Interviewer: The target is an excisionase family DNA binding domain-containing protein from Desulfovibrionaceae, possibly one domain of it: MSDTSKQPRLLTVREVADTLRVHRRTAYRLITRGDIKAIKIGTQWRVLEEALLDFIASGWKDAAHRPKPEKGPRQLRLPLDEE

The starting nanobody is: QVQLVESGGGLVQPGGSLRLSCAASGFTFDGYDISAMGWFRQAPGQGLEAVAAIALGTGLTYYADSVKGRFTISRDNSKNTLYLQMNSLRAEDTAVYYCAADPGSDDPDEEPIFDWGQGTLVTVSS

This is the structural model for those sequences.
Amino acid sequence: MSDTSKQPRLLTVREVADTLRVHRRTAYRLITRGDIKAIKIGTQWRVLEEALLDFIASGWKDAAHRPKPEKGPRQLRLPLDEE
Amino acid sequence: QVQLVESGGGLVQPGGSLRLSCAASGFTFDGYDISAMGWFRQAPGQGLEAVAAIALGTGLTYYADSVKGRFTISRDNSKNTLYLQMNSLRAEDTAVYYCAADPGSDDPDEEPIFDWGQGTLVTVSS
């Protein structure tokens, strides 16, 4: 009861895909592989908003441990080259 | 190419407020190239710490426990700019703050390569 400052919501596979900006197939794989904690209600998956937040937080925290590029990181399409 | 330019850092007294801005170019917030944006910080002698993030698709937000209730992440899609409102600042908030963009991946076994800004210094001191 002490953790009710934000009410949990159940998200569909589509809502997860929209949040992460991935294809629904990718969201479905993340859920069925267990990368995002979810429950199955009948034939449909539902994801607690907290579980999606945990997934996002984990990815963000993991990025903090990767080496940050010092210069000219991923400049995949330089504007001068395209003009 | 993605470019992120932070601004709004400076010297502030404990209890004060600052708003950081991150102007983005090379993508739009309502496009699908970037999944999430947010802020990291690095205090002197410390590693990077994730501070806050926002999923650009739905506006879902994450905050580190150390900043919950004091910091607010937001964005303005029309200005292609991300913000961090920092209230009730404390000495331990002193750090270089970095804006970062996560492009995401449709391959769950692949780790995305973030784009990073150059950082803006926030100093909280009397």

Designer: All structures and binding effects here are computed, not measured.

Interviewer: Numbering each chain sequentially, the first candidate has binder mutations G31S, G57Y and P108D. It binds about as well as the start: true or false?

Designer: False; predicted binding is far worse. Originally, Gly31's backbone hydrogen-bonds to target Arg21, Gly57 grazes that same arginine, and Pro108 in CDR3 rests against target Arg29, Leu30 and Arg33. The candidate has no reliable pose, so its new contacts are unknown. The start remains our working design.

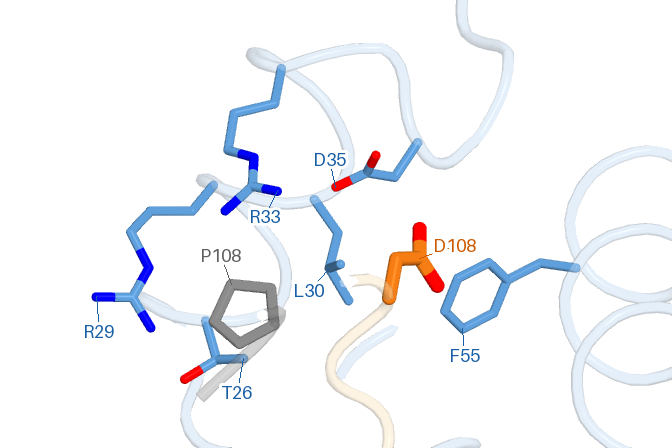
P108D overlaid on the starting pose near target Arg29, Leu30 and Arg33, with the old side chain gray, the new one orange and target residues blue. In every panel, a dashed line is a polar contact in that particular model; the text counts only contacts that most of the models share.

Interviewer: Do D30R, A53T, L60I and P108N loosen the binder's hold?

Designer: Yes, the predicted hold is much weaker. In the working design, Asp30 brushes target Arg21, Ala53 meets target Trp60, and Leu60 lies against target Glu49, Leu52 and Leu53. With Pro108 also replaced, several nonpolar contacts may suffer, but no dependable pose confirms that.

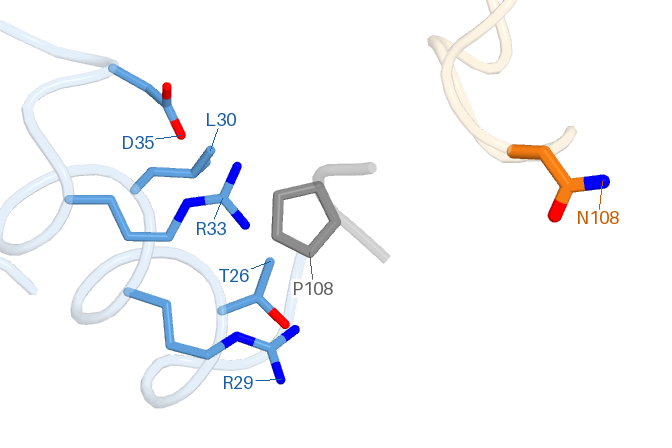
P108N overlaid on the starting pose near target Arg29, Leu30 and Arg33.

Interviewer: Is the candidate with T58S and G104A stronger or weaker than the working design?

Designer: Stronger, by prediction. Ser58 in CDR2 keeps threonine's hydrogen bond and packing with target Thr19, so the methyl group seems dispensable. Ala104 lightly touches target Arg21, where glycine had no steady contact, and Pro108 gains packing against target Thr26. Either mutation could be responsible, and both carry forward.

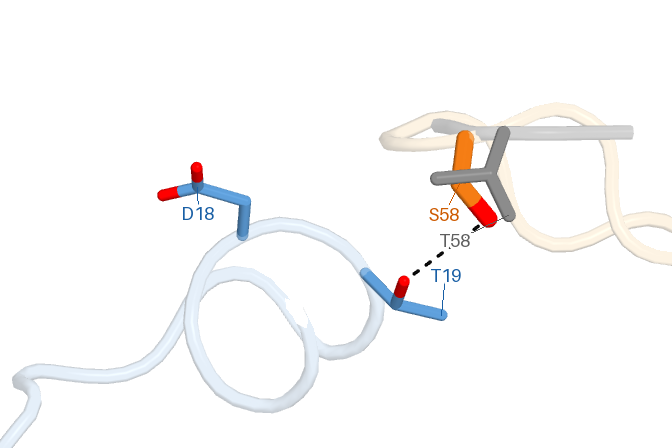
T58S beside target Asp18 and Thr19.

Interviewer: If L56F and A104V are made, would you call the result stronger or weaker?

Designer: Much weaker, as modelled. Leu56's backbone hydrogen-bonds to target Arg21, which Ala104 also borders. Bulkier side chains may crowd that arginine, though the candidate cannot be placed with confidence. Neither mutation stays.

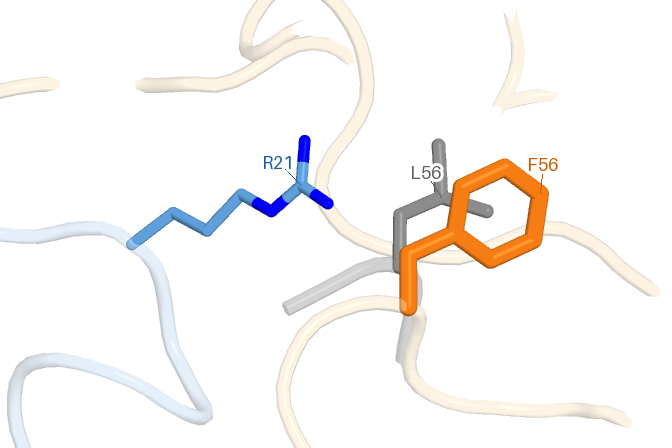
L56F beside target Arg21.

Interviewer: D30Y, D102I, P108W and P112K leave binding about equal. True or false?

Designer: False; computed binding falls sharply. Beforehand, Asp30 and Asp102 skim target Arg21 and Trp60 respectively, Pro108 sits against a target helix, and Pro112's backbone bonds to target Arg66. Losing both prolines might loosen CDR3, but there is no trustworthy pose to check.

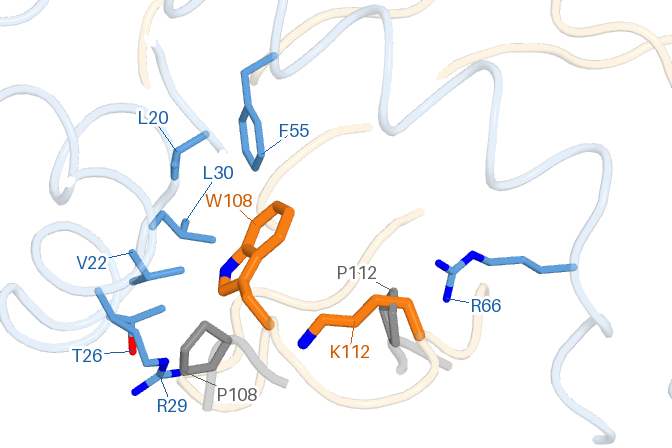
P108W and P112K with target Thr26, Arg29, Leu30 and Arg66.

Interviewer: Do G57A and E111P reduce the hold on the target?

Designer: Yes, greatly, in the prediction. Gly57 sits at the edge of target Asp18, Thr19 and Arg21, while Glu111 in CDR3 forms a salt bridge with target Arg66. Alanine restricts the backbone and proline removes the charge, but without a settled pose I cannot say which matters.

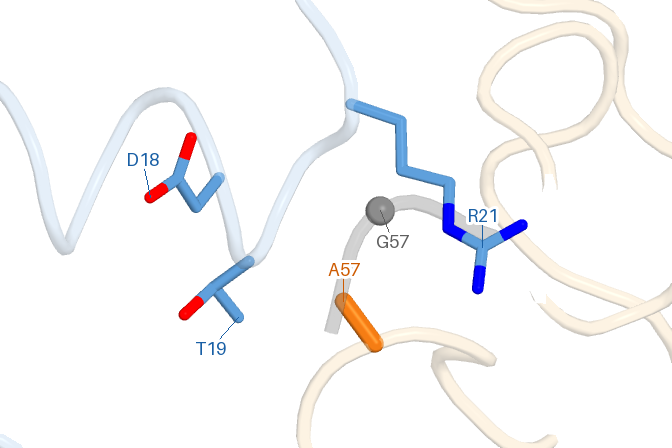
G57A near target Asp18, Thr19 and Arg21.

Interviewer: Is Y32P with E111P a stronger or weaker binder?

Designer: Far weaker, the prediction says, and its placement is uncertain. Tyr32 in CDR1 normally leans on target Arg21. Proline removes that aromatic surface and may bend the loop, while Pro111 again cannot form a salt bridge. The working design stands.

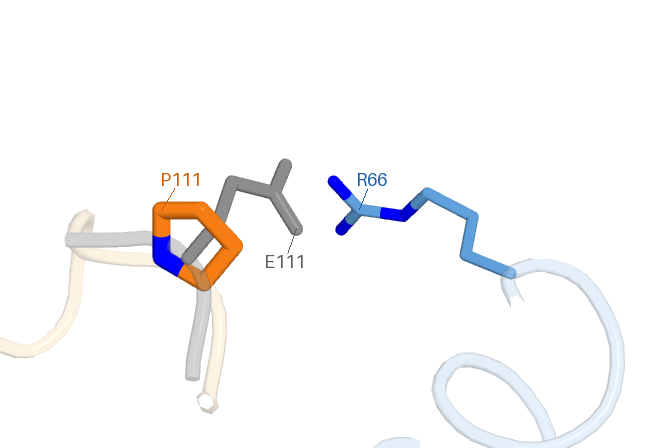
E111P beside target Arg66.

Interviewer: Suppose A36T, S105N and E111P are made. Stronger or weaker?

Designer: Much stronger in the model. Ala36 only grazes target Trp60, whereas Thr36 packs against it and adds a hydrogen bond. Asn105 brushes target Thr26 as well as Val22, and Ala104 settles against target Arg21. Pro111 gives up the bridge to target Arg66, so that bridge is not essential. Thr36 looks the likeliest contributor, though it isn't isolated. All three join the working design.

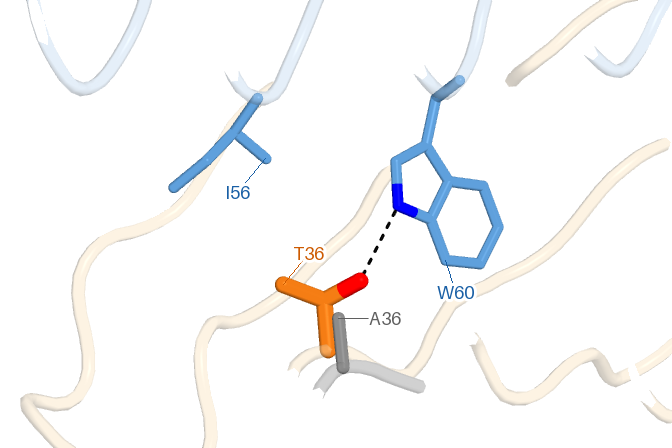
A36T beside target Ile56 and Trp60.

Interviewer: True or false: a candidate with Y32K, L60I, Y62F and F114Y roughly matches that design.

Designer: False; it is expected to bind far worse, and has no clear pose. Tyr32 and Leu60 lose their original shapes, as do Tyr62, which lies on target Ala57 and Lys61, and Phe114, which covers target Trp60 and Ala63. Lys32 might repel target Arg21, but that is conjecture.

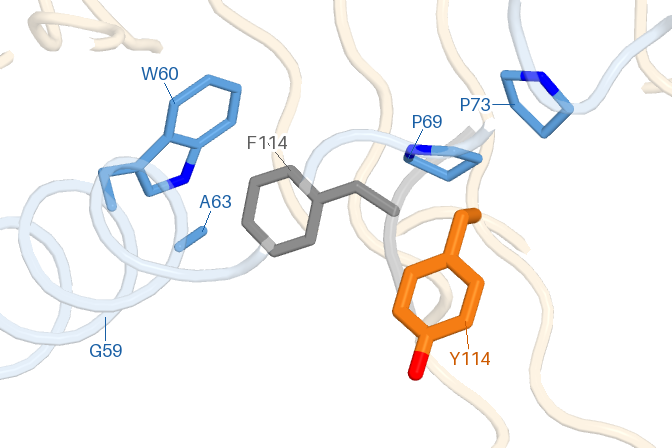
F114Y overlaid on the working design's pose near target Gly59, Trp60 and Ala63.

Interviewer: Do D102R, N105S, P111E and F114Y weaken the hold?

Designer: No, the predicted hold becomes firmer. Tyr114 keeps phenylalanine's packing and adds a hydrogen bond to the backbone of target Gly59. Glu111 restores the bridge to target Arg66, while Arg102 and Ser105 make only glancing contacts. Ala50 gains contact with target Lys61, and Ala52 and Tyr62 with target Trp60, although Ser35 and Thr36 lose their hydrogen bonds. The new polar contacts plausibly help, and all four mutations carry forward.

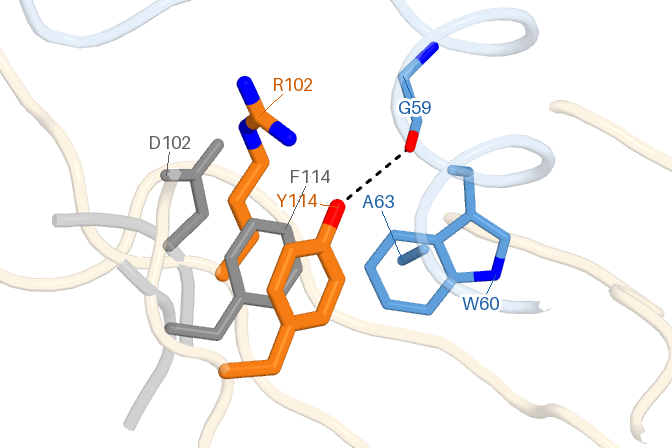
F114Y and D102R with target Gly59, Trp60 and Ala63.

Interviewer: Is the candidate with G57A, E111P and Y114F stronger or weaker?

Designer: Weaker, as computed. The salt bridge to target Arg66 and the bond to target Gly59 disappear. Ala57 presses on target Thr19 and Arg21 more than glycine does, but neighbouring Leu56 loses its backbone bond to that arginine. Extra packing may come at the cost of loop alignment.

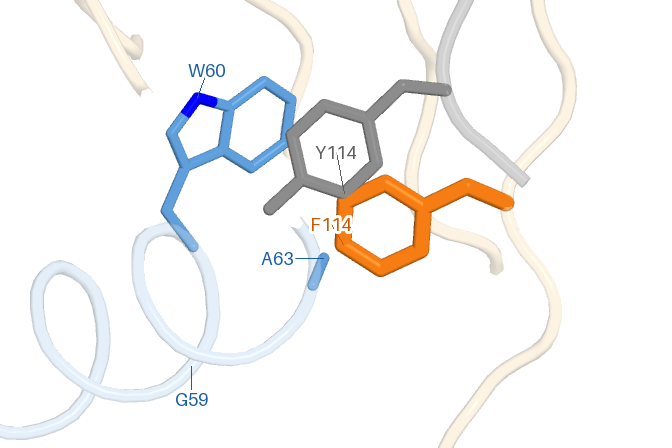
Y114F beside target Gly59, Trp60 and Ala63.

Interviewer: With T36V, L60D, T61I and D106E, would you expect a stronger or weaker binder?

Designer: I would expect a far weaker one. No convincing pose emerges, so the reasons are inferred. Asp60 puts a charge where leucine meets the target's leucines and acidic Glu49. Glu106 may be too long to copy Asp106's hydrogen bonds with target His23 and Thr26. Thr36 and Thr61, by target Trp60 and Leu53 respectively, also lose their hydroxyls.

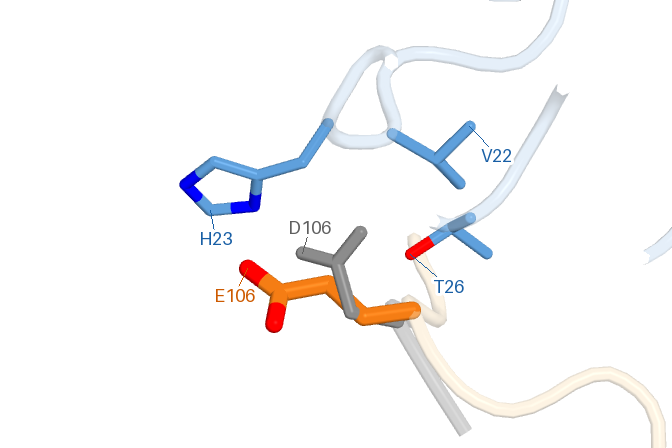
D106E overlaid on the working design's pose near target Val22, His23 and Thr26.

Interviewer: D30G, S35D, G38A and S105K make little difference to binding. True or false?

Designer: False; modelled binding is far worse, with no secure placement. The original residues make only faint contacts: Asp30 and Ser35 around target Arg21, Gly38 at target Trp60, and Ser105 at target Val22 and Thr26. Those contacts don't explain so large a loss.

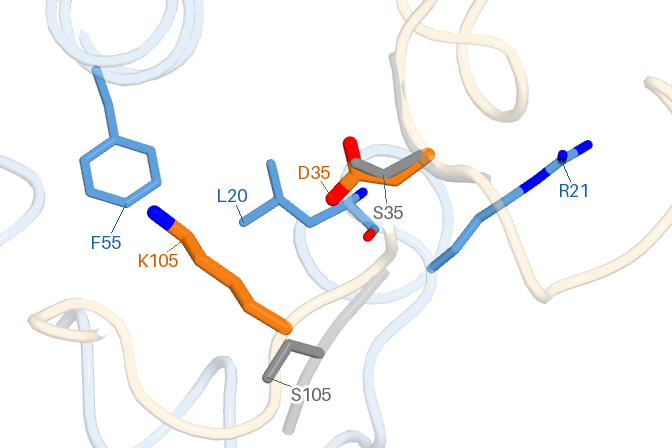
S105K and S35D overlaid on the working design's pose near target Leu20, Arg21 and Phe55.

Interviewer: Do G38M, A104D and D106F reduce the binder's grip?

Designer: Yes, the predicted grip drops steeply. Phenylalanine cannot supply Asp106's side-chain hydrogen bonds, Met38 adds bulk near target Trp60, and Asp104 replaces a small group resting on target Arg21. Any of these could hurt, and the pose is unresolved.

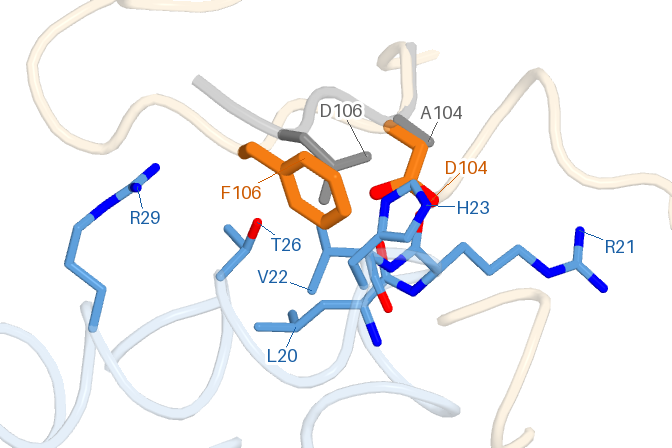
D106F and A104D overlaid on the working design's pose near target Arg21, His23 and Thr26.

Interviewer: Is the combination of I34W, S58Y, P108E and D109Q stronger or weaker?

Designer: Weaker, by prediction. Trp34 preserves the backbone bond to target Arg21, and Tyr58 trades a hydrogen bond with target Thr19 for one with target Arg9. Glu108 keeps proline's packing and bridges to target Arg29 and Arg33, while Gln109 loses aspartate's bridge to the latter. New salt bridges evidently don't guarantee a net gain.

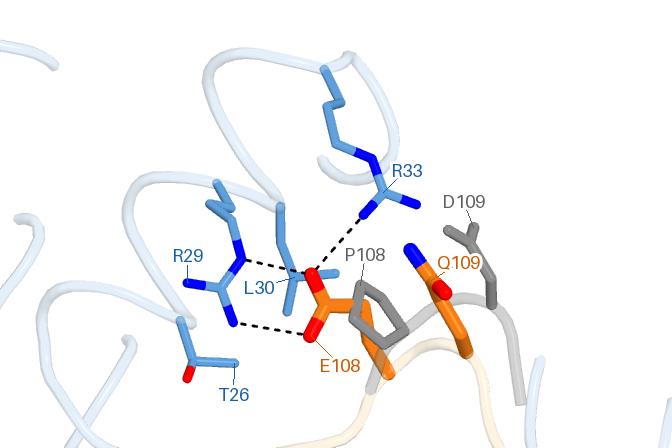
P108E and D109Q with target Arg29, Leu30 and Arg33.

Interviewer: If G31S, T36S, E111P and Y114F are made, is the result stronger or weaker?

Designer: Neither; predicted binding is comparable. Ser31 retains the backbone bond to target Arg21. Ser36 still packs against target Trp60 and hydrogen-bonds to it, and Ser35 regains its bond to the backbone of target Leu20. These may offset losing the bridge to target Arg66, the bond to target Gly59, and contacts from binder Ala50, Ala52 and Tyr62. The working design is unchanged.

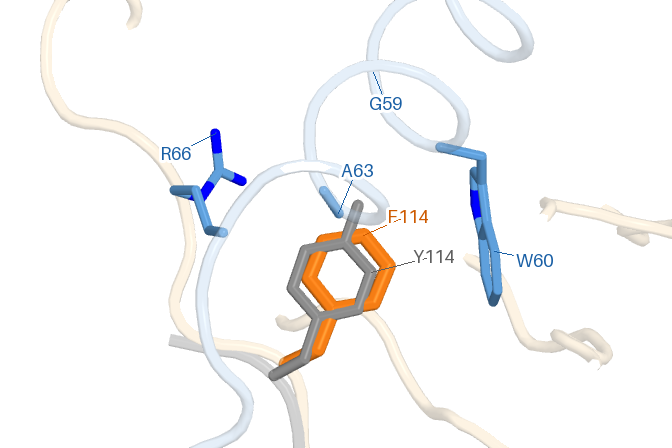
Y114F with target Gly59, Trp60, Ala63 and Arg66.

Interviewer: True or false: G57A, E110A, E111P and Y114F give about equal binding.

Designer: False; computed binding is worse. Position 110 has no steady contact either way, and Pro111 and Phe114 again forfeit their polar links. Ala57 meets target Arg21 while Leu56 loses its bond there, though Thr36 regains its bond to target Trp60. Since the previous candidate tolerates E111P and Y114F, suspicion falls on G57A, without proof.

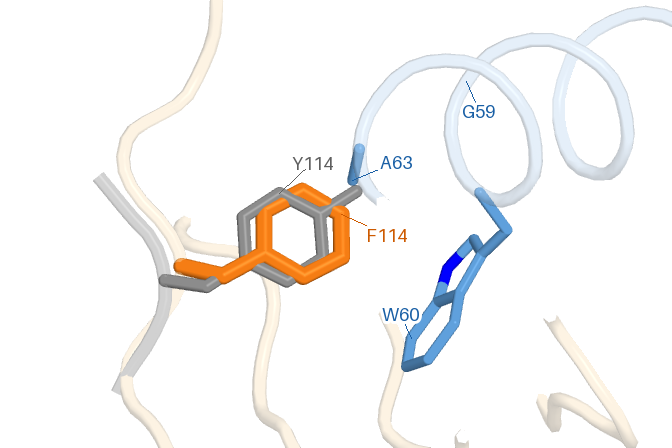
Y114F near target Gly59, Trp60 and Ala63.

Interviewer: Do T36R, S58R and D109S lessen the hold?

Designer: Yes, severely, in the model. Arg36 leaves target Trp60 for target Ile56. Arg58 keeps the bond to target Thr19 but approaches target Arg9, and Ser109 drops the bridge to target Arg33. Elsewhere, binder Arg75 nears target Arg21, Ala104 loses its packing there, and Asp106 loses its bond to target Thr26. Added positive charge probably suits this arginine-rich surface poorly.

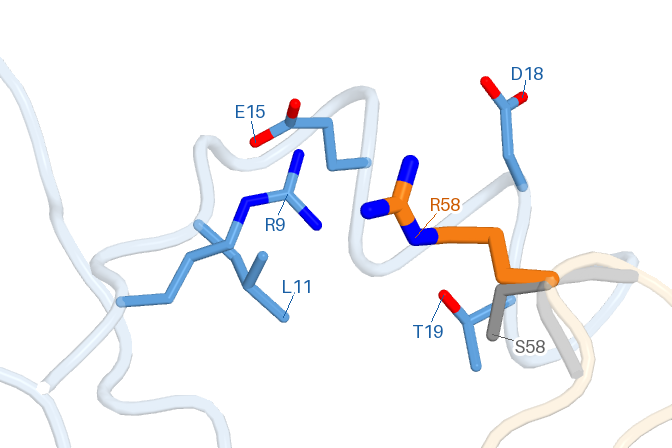
S58R among target Arg9, Glu15, Asp18 and Thr19.

Interviewer: Is the candidate with G31K, G38K, T61K and D109L stronger or weaker?

Designer: Far weaker, as predicted. Lysines replace small residues beside target Arg21, Trp60 and Leu53, and Leu109 cannot pair with the charge of target Arg33. Crowding and repulsion are plausible, but the pose is too uncertain to tell.

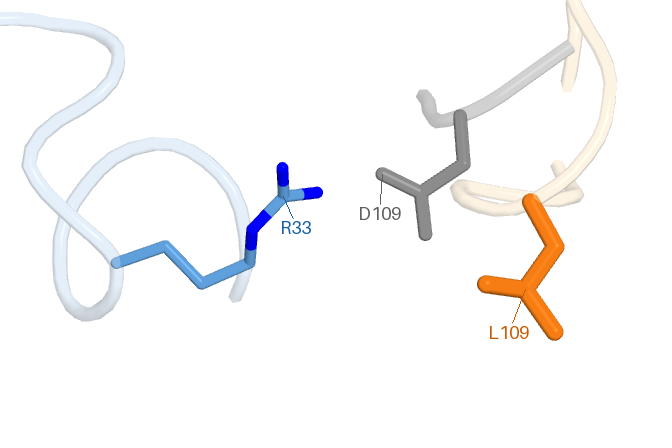
D109L beside target Arg33.

Interviewer: Which design is best overall?

Designer: The working design, which differs from the start by A36T, T58S, D102R, G104A and F114Y. It is predicted to bind far better than the start, with a confidently modelled interface. Its sequence is: QVQLVESGGGLVQPGGSLRLSCAASGFTFDGYDISTMGWFRQAPGQGLEAVAAIALGSGLTYYADSVKGRFTISRDNSKNTLYLQMNSLRAEDTAVYYCAARPASDDPDEEPIYDWGQGTLVTVSS

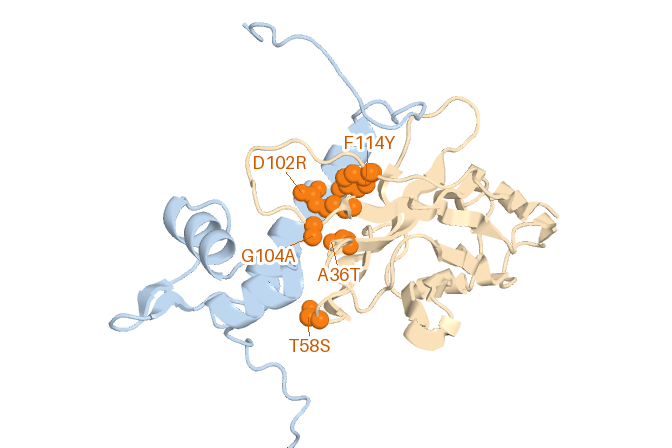
The final complex, with the target pale blue, the binder pale orange and side chains that differ from the start as orange spheres.

Interviewer: What does this target want from a binder?

Designer: The predictions favor a close fit around target Trp60: small side chains at binder positions 50, 53 and 100, threonine or serine at 36, and aromatic rings at 40, 62 and 114, where tyrosine also reaches the backbone of target Gly59. Nearby, binder Leu60 supplies a nonpolar partner for target Leu52 and Leu53.

Target Arg21 is held largely by the binder's backbone at 29, 31, 34 and 56, so loop shape appears important. The favored arrangement has Tyr32 and Ala104 against that arginine, glycine at 57, and a small hydroxyl side chain at 58 for target Thr19.

In CDR3, the predictions favor Asp106 for target His23 and Thr26, Pro108 against the helix, and Asp109 for target Arg33. Glu111's bridge to target Arg66 appears optional. They argue against bulky, positive residues at 36, 38 and 58, a charge at 60, and disturbing the loops around target Arg21. Those warnings come from combined mutations, so each is less certain for any single position.